The target was a cystatin-like fold lipoprotein from Bacillaceae.

Target sequence: MTACGGSKYDNAIDNVIKKYKTFLSERGRDTDDDVKRDNAVIRVYNGGKYIQFAFYNDGSLNYSSYEYYEKMGNDYEEMEHMPATGEYDHLGLYKKTPDYKEVKGKETKT

Starting binder sequence: MPKRKLILRVERNPPAPPRGVITDEDGNVLIKLGPQPTLADLIFEAVQFVEEVNAKLTVVEYEEIKRILLEKFGEDGKDVLEKLKKILA

Backbone model:
Amino acid sequence: MTACGGSKYDNAIDNVIKKYKTFLSERGRDTDDDVKRDNAVIRVYNGGKYIQFAFYNDGSLNYSSYEYYEKMGNDYEEMEHMPATGEYDHLGLYKKTPDYKEVKGKETKT
Amino acid sequence: MPKRKLILRVERNPPAPPRGVITDEDGNVLIKLGPQPTLADLIFEAVQFVEEVNAKLTVVEYEEIKRILLEKFGEDGKDVLEKLKKILA
């Protein structure tokens, strides 16, 4: 479960990783030991509206691209890319400080 | 310890969204970036990665990338370029 204190985003993070694993499985890709929360860098933005993650490959970030999920009601949907810049609802993530960040399952400074 | 040196190559084929790849000096791919809606978004994604792995970055065709950021993206382009400059090899 959570290691130390947890975060209010634990369920959301676990859900998006589960959805990503399902996405990979549906495309005939194995979700091996590397596609798991304790092997990821994860950032949560805008109170949980956006979740960004990538997974390490044997000590390097080389197994995946950054994946982005957007909260749609009570669930999350995969995005093709980060939110677009320039509009209120589509401000680029580079202008935002994450509300929460973790690396390999441990909360880190944003 | 000296920071690792990584290399960013950006692929631009308008109107397709830009993509990129970051390799080490031996050509091993560390991460594929994008597609992103704009070059500014793609460069920010690159910056996030390089900062996360505590490395320095060489950008192939840097002067062209810099020119586009400054000419087409206004303050957003300047902001991203400032972040990029902090991690240049």
């Amino acid at each position: 479960m959570t290691a130390c204190g947890g975060s209010k985003y634990d369920n959301a993070i676990d859900n998006v990783i589960k959805k990503y694993k399902t996405f990979l499985s549906e495309r005939g890709r194995d979700t091996d030991d590397d596609v798991k929360r304790d092997n990821a860098v994860i950032r949560v933005y805008n109170g949980g509206k956006y979740i960004q993650f990538a997974f390490y490959n044997d000590g390097s970030l080389n197994y995946s691209s950054y994946e982005y999920y957007e909260k749609m009601g009570n669930d999350y949907e995969e995005m093709e890319h980060m939110p677009a810049t320039g509009e209120y609802d589509h401000l680029g993530l580079y202008k935002k400080t994450p509300d929460y960040k973790e690396v390999k399952g441990k909360e880190t400074k944003t | 310890m000296p920071k690792r040196k990584l290399i960013l190559r950006v692929e631009r084929n308008p109107p397709a969204p830009p993509r990129g790849v970051i390799t080490d000096e031996d050509g091993n791919v560390l991460i594929k970036l994008g597609p992103q809606p704009t070059l500014a978004d793609l460069i920010f994604e690159a910056v996030q990665f390089v900062e996360e792995v505590n490395a320095k970055l060489t950008v192939v065709e840097y002067e062209e990338i810099k020119r586009i950021l400054l000419e087409k993206f206004g303050e957003d382009g300047k902001d991203v370029l400032e972040k990029l400059k902090k991690i240049l090899a």

All structures were predictions, and every binding outcome was computed from them, not measured.

## Candidate 1

The binder received three replacements: Leu33 to Ile, Gln36 to Phe and Val80 to Leu. Leu33, in strand 3, had rested against target Tyr66, and Val80, in helix 3, against target Tyr94. Loop residue Gln36 had contacted target Met82 and hydrogen-bonded to its backbone. The combination was predicted to diminish binding sharply, so the starting design remained the current lead. No reliable complex emerged. Phenylalanine cannot supply glutamine's hydrogen bond, but any of the three changes could have contributed.

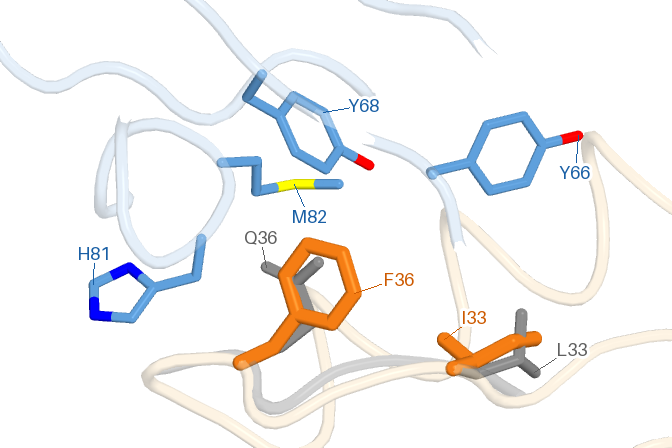
Gln36 to Phe and Leu33 to Ile, overlaid on the earlier pose, with old side chains gray, new ones orange, and target Tyr66, Tyr68, His81 and Met82 blue. Dashes in these pictures mark polar contacts in a single prediction; the discussion ignores those that don't recur across predictions.

## Candidate 2

Lys32 to Asn changed a strand 3 residue of the binder that had only grazed target Ser65. Predicted binding was greatly diminished, and the binder's placement became uncertain. So marginal a contact did not explain the loss.

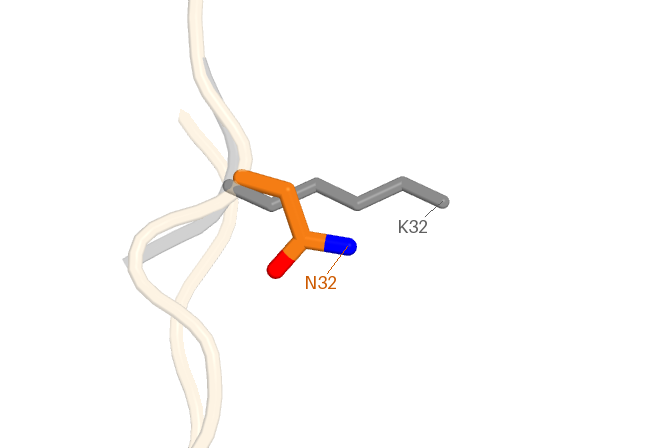
Lys32 to Asn, overlaid on the earlier pose, with no target residue close enough to show.

## Candidate 3

In binder helix 1, Phe49 to Met replaced a residue that had lain against target Tyr66 and hydrogen-bonded to it through the binder backbone. This was predicted to diminish binding severely, leaving no dependable binding geometry. Flexible methionine may have supported Tyr66 less well than the ring did, at least in this sequence background.

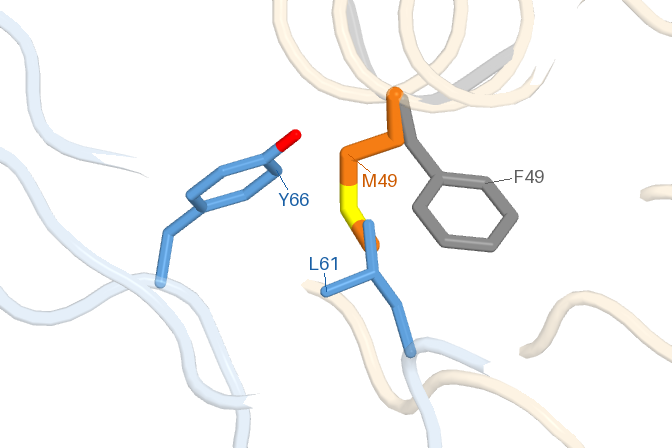
Phe49 to Met, overlaid on the earlier pose beside target Leu61 and Tyr66.

## Candidate 4

Glu45 to Ile altered a binder helix 1 residue that had contacted target Tyr66 and hydrogen-bonded to target Tyr68. A large drop in predicted binding followed, and the complex could not be modelled with confidence. Isoleucine's side chain cannot accept a hydrogen bond from a tyrosine hydroxyl, which probably contributed.

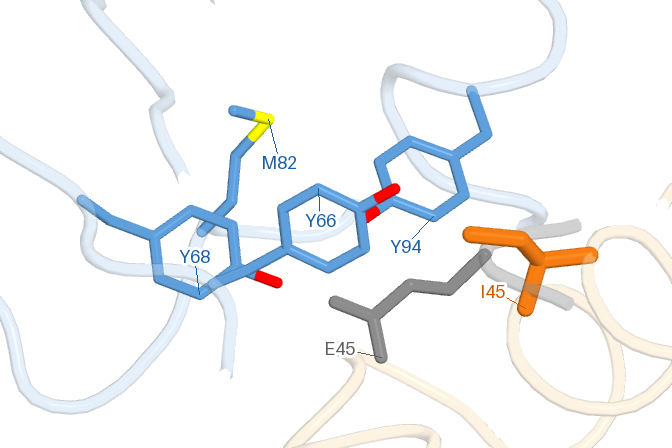
Glu45 to Ile near target Tyr66, Tyr68, Met82 and Tyr94.

## Candidate 5

Lys32 to Phe put an aromatic ring where the binder had lightly brushed target Ser65. The replacement was predicted to diminish binding greatly and gave no settled pose. Both a polar and a hydrophobic substitute had now fared poorly, suggesting a role for lysine that its contacts did not reveal.

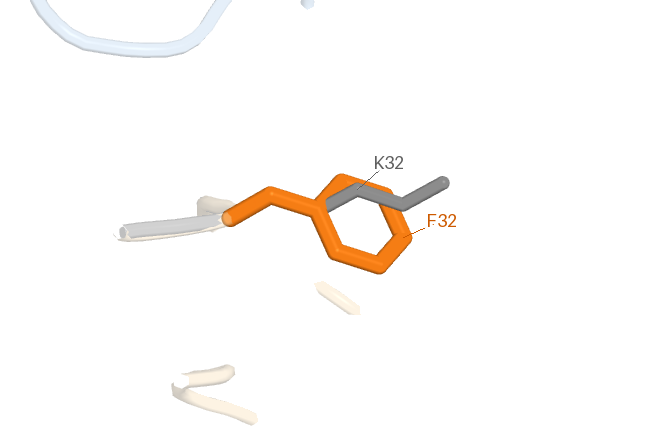
Lys32 to Phe, overlaid on the earlier pose, with no target residue in range.

## Candidate 6

Pro2 to Ser and Asn13 to Lys, at binder loop positions without persistent target contacts, accompanied Lys32 to Phe near target Ser65. Modelled binding fell steeply, again without a trustworthy complex. Lys32 to Phe had done this alone, and the loop changes, including a new lysine, did not compensate.

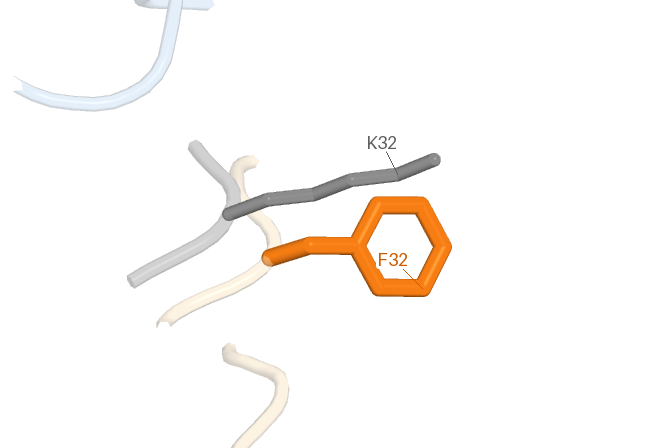
Lys32 to Phe, with no target residue near enough to appear.

## Candidate 7

Glu45 to Tyr exchanged the binder carboxylate that had lain beside target Tyr66 and bonded to target Tyr68 for a phenol. Binding was predicted to be much diminished, and the binder could not be placed reliably. Tyrosine can form hydrogen bonds, so this result and that for isoleucine suggested a need for glutamate's particular shape or charge.

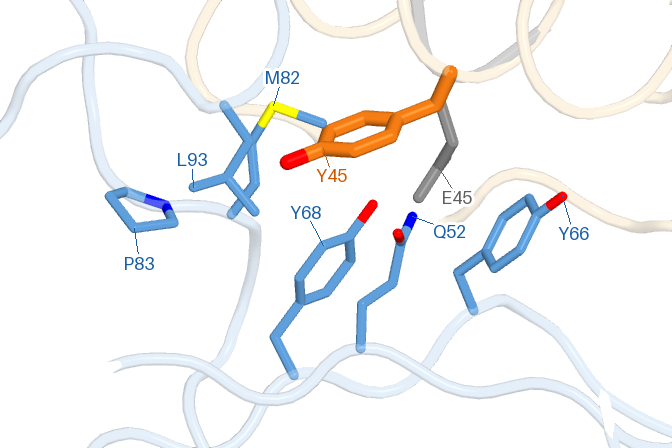
Glu45 to Tyr, overlaid on the earlier pose near target Tyr66, Tyr68 and Met82.

## Candidate 8

This binder combined Gln36 to Lys, Phe49 to Ile and Asp76 to Ser. Gln36 had engaged target Met82, and Phe49 target Tyr66. Asp76, in helix 3, had formed a hydrogen bond with target Tyr94 and a salt bridge with target Lys95. Together the replacements were predicted to diminish binding heavily. With three contact sites altered and no credible pose, the cause could not be assigned.

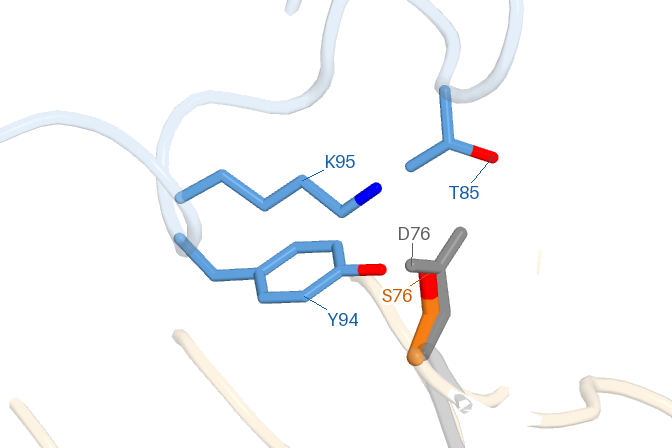
Asp76 to Ser, overlaid on the earlier pose beside target Thr85, Tyr94 and Lys95.

## Candidate 9

Gln36 to Lys was tested alone, removing the binder amide that had bonded to the backbone of target Met82. It sharply diminished predicted binding and left the docking uncertain. A longer, positively charged side chain apparently suited this target loop less well than the neutral amide.

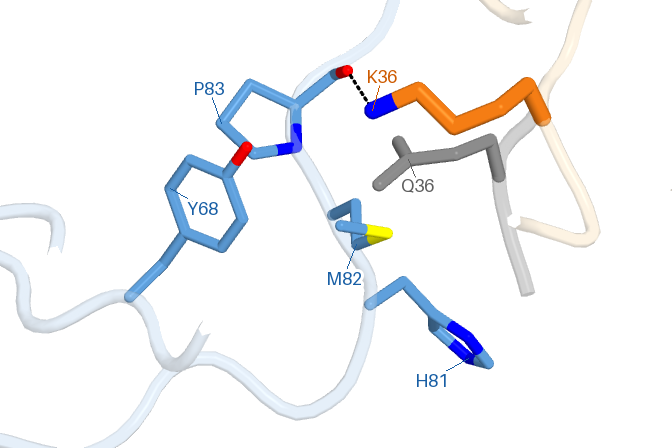
Gln36 to Lys near target Tyr68, His81, Met82 and Pro83.

## Candidate 10

The binder replacements were Val29 to Ser, Asp41 to Tyr and Glu45 to Tyr. Loop residue Val29 had skimmed target Asn62, while in helix 1 Asp41 had met target Met82 and Glu45 had engaged target Tyr66 and Tyr68. The prediction was for greatly diminished binding, with no well-defined complex. Glu45 to Tyr alone had been enough for that, so little could be inferred about the others.

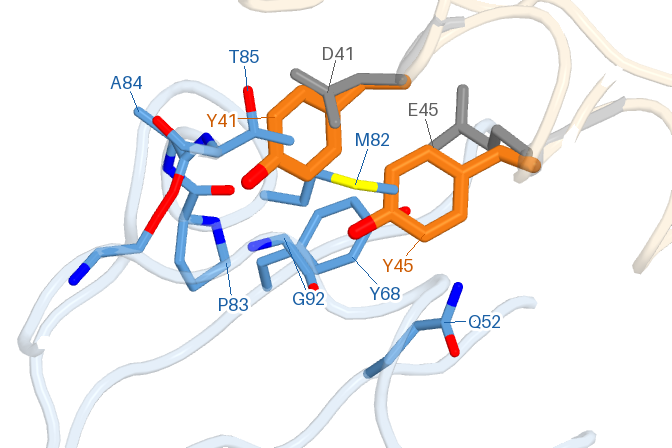
Asp41 to Tyr and Glu45 to Tyr, overlaid on the earlier pose near target Gln52, Tyr68 and Met82.

## Candidate 11

Glu52 to Asp shortened a binder helix 1 side chain that had touched target Val41 and formed salt bridges with target Arg43 and Lys101. The replacement was predicted to boost binding, and this candidate became the current lead. Asp52 kept the Val41 contact and the Arg43 bridge, lacked the Lys101 bridge in this model, and added a hydrogen bond to target Tyr66. Removing one methylene probably positioned the carboxylate to engage both arginine and tyrosine.

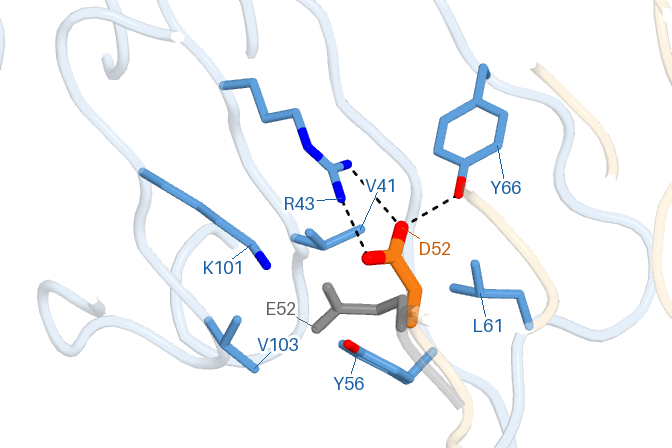
Glu52 to Asp among target Val41, Arg43, Tyr66 and Lys101.

## Candidate 12

Arg4 to Gln, Val29 to Gln and Phe49 to Met were made in the Asp52 binder. There, Arg4 had no regular partner, Val29 touched target Tyr63, and Phe49 lay against target Leu61 and Tyr66. Predicted binding was essentially unchanged, and the current lead was retained. Met49 preserved both contacts and the backbone hydrogen bond to Tyr66, whereas Gln29 lost touch with the target. The contrast with candidate 3 suggested that tolerance of methionine depended on context, possibly on Asp52 also holding Tyr66.

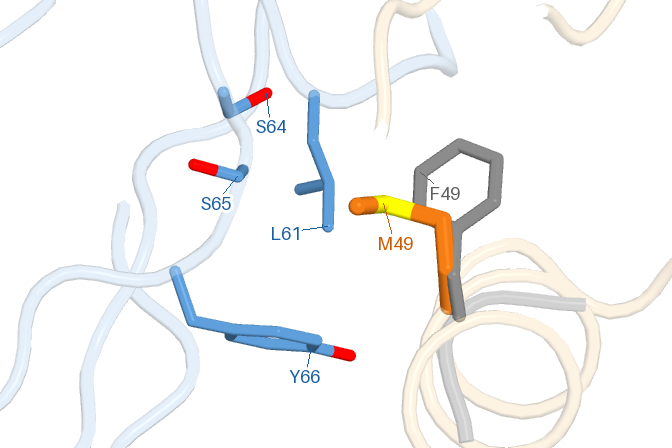
Phe49 to Met beside target Leu61, Ser64, Ser65 and Tyr66.

## Candidate 13

Ile31 to Arg, Gln36 to Gly and Phe44 to Tyr were introduced together. Binder Ile31, in strand 3, had covered target Ser64, Ser65 and Tyr66. Gln36 had touched target Met82, and Phe44, in helix 1, target Tyr94. The set was predicted to diminish binding markedly, ranking far below the current lead. Arg31 still reached Tyr66 and Tyr44 met target Tyr94 and Lys95, but Gly36 left Met82 and the binder shifted. Its Glu45 and Phe49 lost their hydrogen bonds to target Tyr68 and Tyr66, a likely source of the decline that no single replacement could be blamed for.

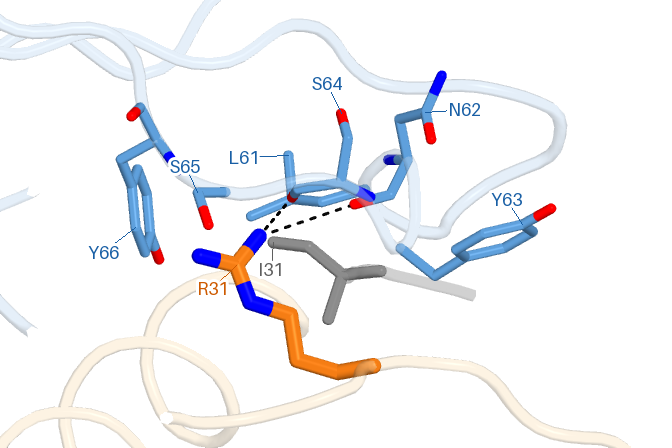
Ile31 to Arg alongside target residues Leu61 through Tyr66.

## Candidate 14

This binder carried Val29 to Leu, Phe44 to Gly and Gln48 to Tyr. Val29 had contacted target Tyr63, and Phe44 target Tyr94. Gln48, in helix 1, had touched target Arg43 and hydrogen-bonded to target Tyr45, Gln52 and, through its backbone, Tyr66. Binding was predicted to stay about level, and nothing was carried forward. Leu29 disengaged and Gly44 scarcely reached Tyr94. Tyr48, however, kept the Tyr45 and Tyr66 bonds, pressed against Tyr94 and bonded to the backbone of target Leu93 and Tyr94. Its ring may have offset the one removed a helical turn away.

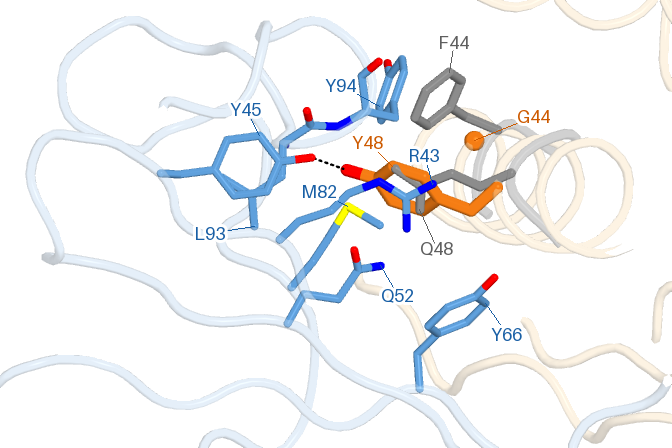
Gln48 to Tyr and Phe44 to Gly near target Arg43, Tyr45, Gln52, Leu93 and Tyr94.

## Candidate 15

Phe49 to Tyr added a hydroxyl to the binder ring that had rested on target Leu61 and Tyr66. It neither boosted nor diminished predicted binding appreciably and was not adopted. Tyr49 maintained the Tyr66 interactions and traded packing against Leu61 for a hydrogen bond to that residue's backbone, apparently an even exchange.

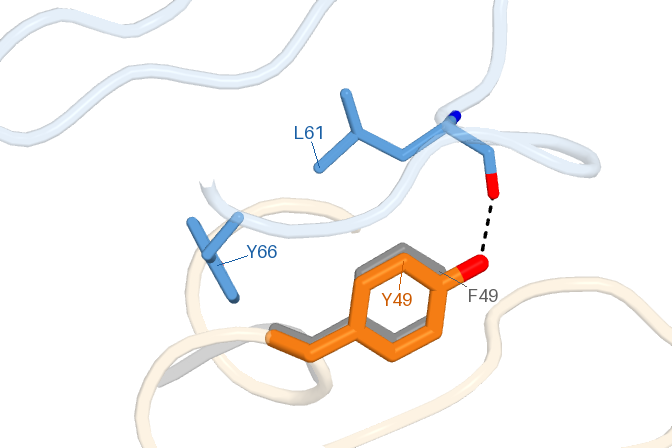
Phe49 to Tyr beside target Leu61 and Tyr66.

## Candidate 16

Gln36 to Tyr enlarged the binder loop residue that had sat against target Met82. This was predicted to diminish binding. Tyr36 made only glancing contact with target Ser65 and Met82, suggesting that a rigid ring could not settle where the slimmer glutamine had.

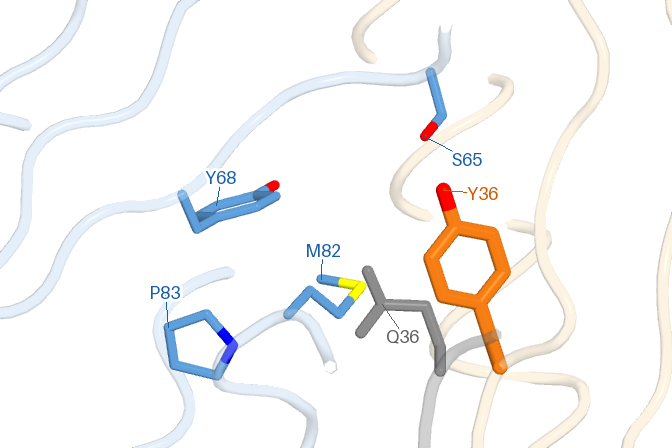
Gln36 to Tyr near target Ser65, Tyr68, Met82 and Pro83.

## Candidate 17

The binder received Pro37 to Asn, Ile43 to Leu and Asp76 to Gln. Loop residue Pro37 had only brushed target Met82, Ile43 in helix 1 had no lasting target contact, and Asp76 had bonded to target Tyr94 and Lys95. Predicted binding was boosted, and all three joined Asp52 in the current lead.

Asn37 lay against target His81 and hydrogen-bonded to it. Binder Pro17 and Pro35 also closed on that histidine, Pro35 adding a backbone hydrogen bond. Leu43 stayed out of the interface, and Gln76 kept only its packing against Tyr94. The new network around His81 was a plausible source of the gain, although no replacement was tested alone.

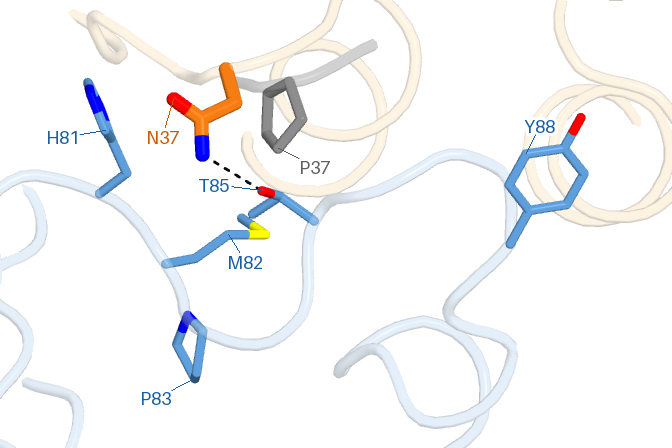
Pro37 to Asn near target His81, Met82, Pro83, Thr85 and Tyr88.

## Candidate 18

Asn13 to Ser, in a binder loop without steady target contact, was combined with two reversions, Asn37 to Pro and Gln76 to Asp. Asn37 had bonded to target His81, and Gln76 had touched target Tyr94. The combination was predicted to diminish binding, so the current lead stood. Asp76 regained its salt bridge with target Lys95 and Pro37 still touched His81, but both hydrogen bonds to the histidine disappeared. This supported a role for the His81 network without separating it from the changes at positions 13 and 76.

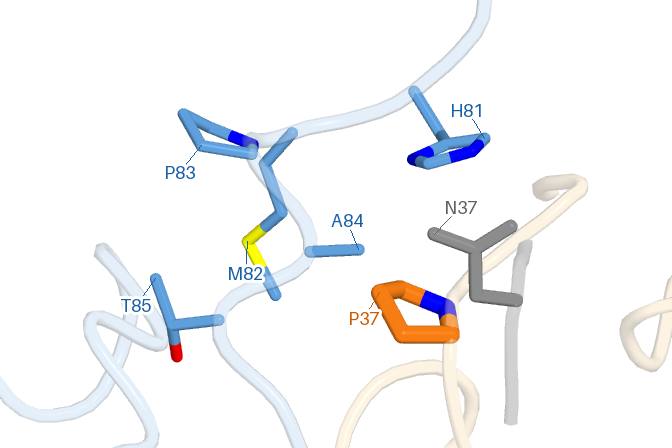
Asn37 to Pro alongside target residues His81 through Thr85.

## Candidate 19

Ile31 to Gln, Phe44 to Val and Glu45 to Phe were combined in the binder. Ile31 had contacted target Tyr63, Ser65 and Tyr66, and Phe44 target Met82, Leu93 and Tyr94. Glu45 had bonded to target Tyr68 while touching Tyr66 and Met82. Computed binding was greatly diminished, and the candidate was dropped. In a displaced pose, Gln31 and Val44 hardly reached the target, Phe45 moved to Tyr94, and the backbone bonds to target Tyr63 and His81 were lost. Reduced hydrophobic packing and removal of the carboxylate may both have contributed.

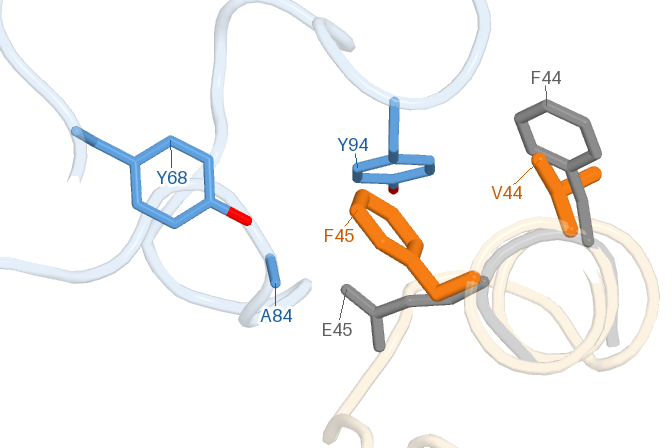
Glu45 to Phe and Phe44 to Val, with the old binder overlaid on the new pose near target Tyr68, Ala84 and Tyr94.

## Final design and target preferences

Candidate 17 was the best overall, carrying Pro37 to Asn, Ile43 to Leu, Glu52 to Asp and Asp76 to Gln. Together these were predicted to boost binding greatly over the start, with a confidently modelled interface.

Final binder sequence: MPKRKLILRVERNPPAPPRGVITDEDGNVLIKLGPQNTLADLLFEAVQFVEDVNAKLTVVEYEEIKRILLEKFGEQGKDVLEKLKKILA

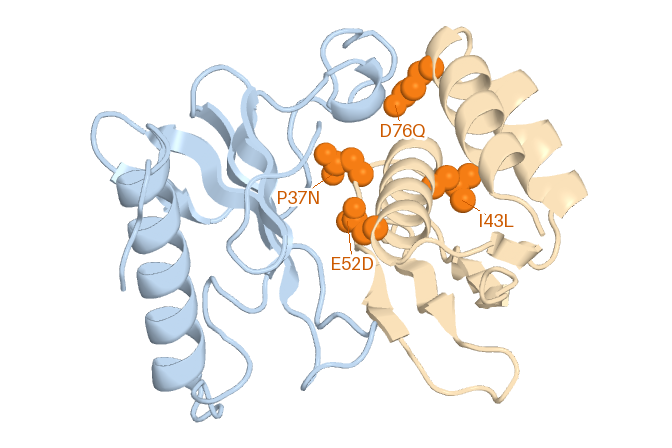
The final complex, with the target pale blue, the binder pale orange and the side chains that differ from the start as orange spheres.

The predictions favored well-placed polar groups along binder helix 1: glutamate at 45 for target Tyr68, and the shorter aspartate at 52, which in the final model engaged target Arg43, Lys101 and Tyr66. Binder Gln48 bonded to target Tyr45 and Gln52. Large nonpolar side chains flanked these groups, with Phe44 against target Met82, Leu93 and Tyr94, and Ile31 and Phe49 against target Tyr63 and Tyr66. In designs carrying Asp52, position 49 also accepted tyrosine or, alongside other changes, methionine. Loss of the Phe44 ring was tolerated in a candidate bearing Tyr48.

Opposite target His81 and Met82, the predictions favored neutral amides, Gln36 and probably Asn37. Binder helix 3 covered target Tyr94 with Gln76, Asp79, Val80 and Lys83, and an acid at 76 appeared dispensable, with Asp79 pairing with target Lys95 in the final model. The predictions disfavored hydrophobic or aromatic residues at binder position 45, lysine or aromatic rings at 36, and both substitutes tried for Lys32, despite its slight contact with the target.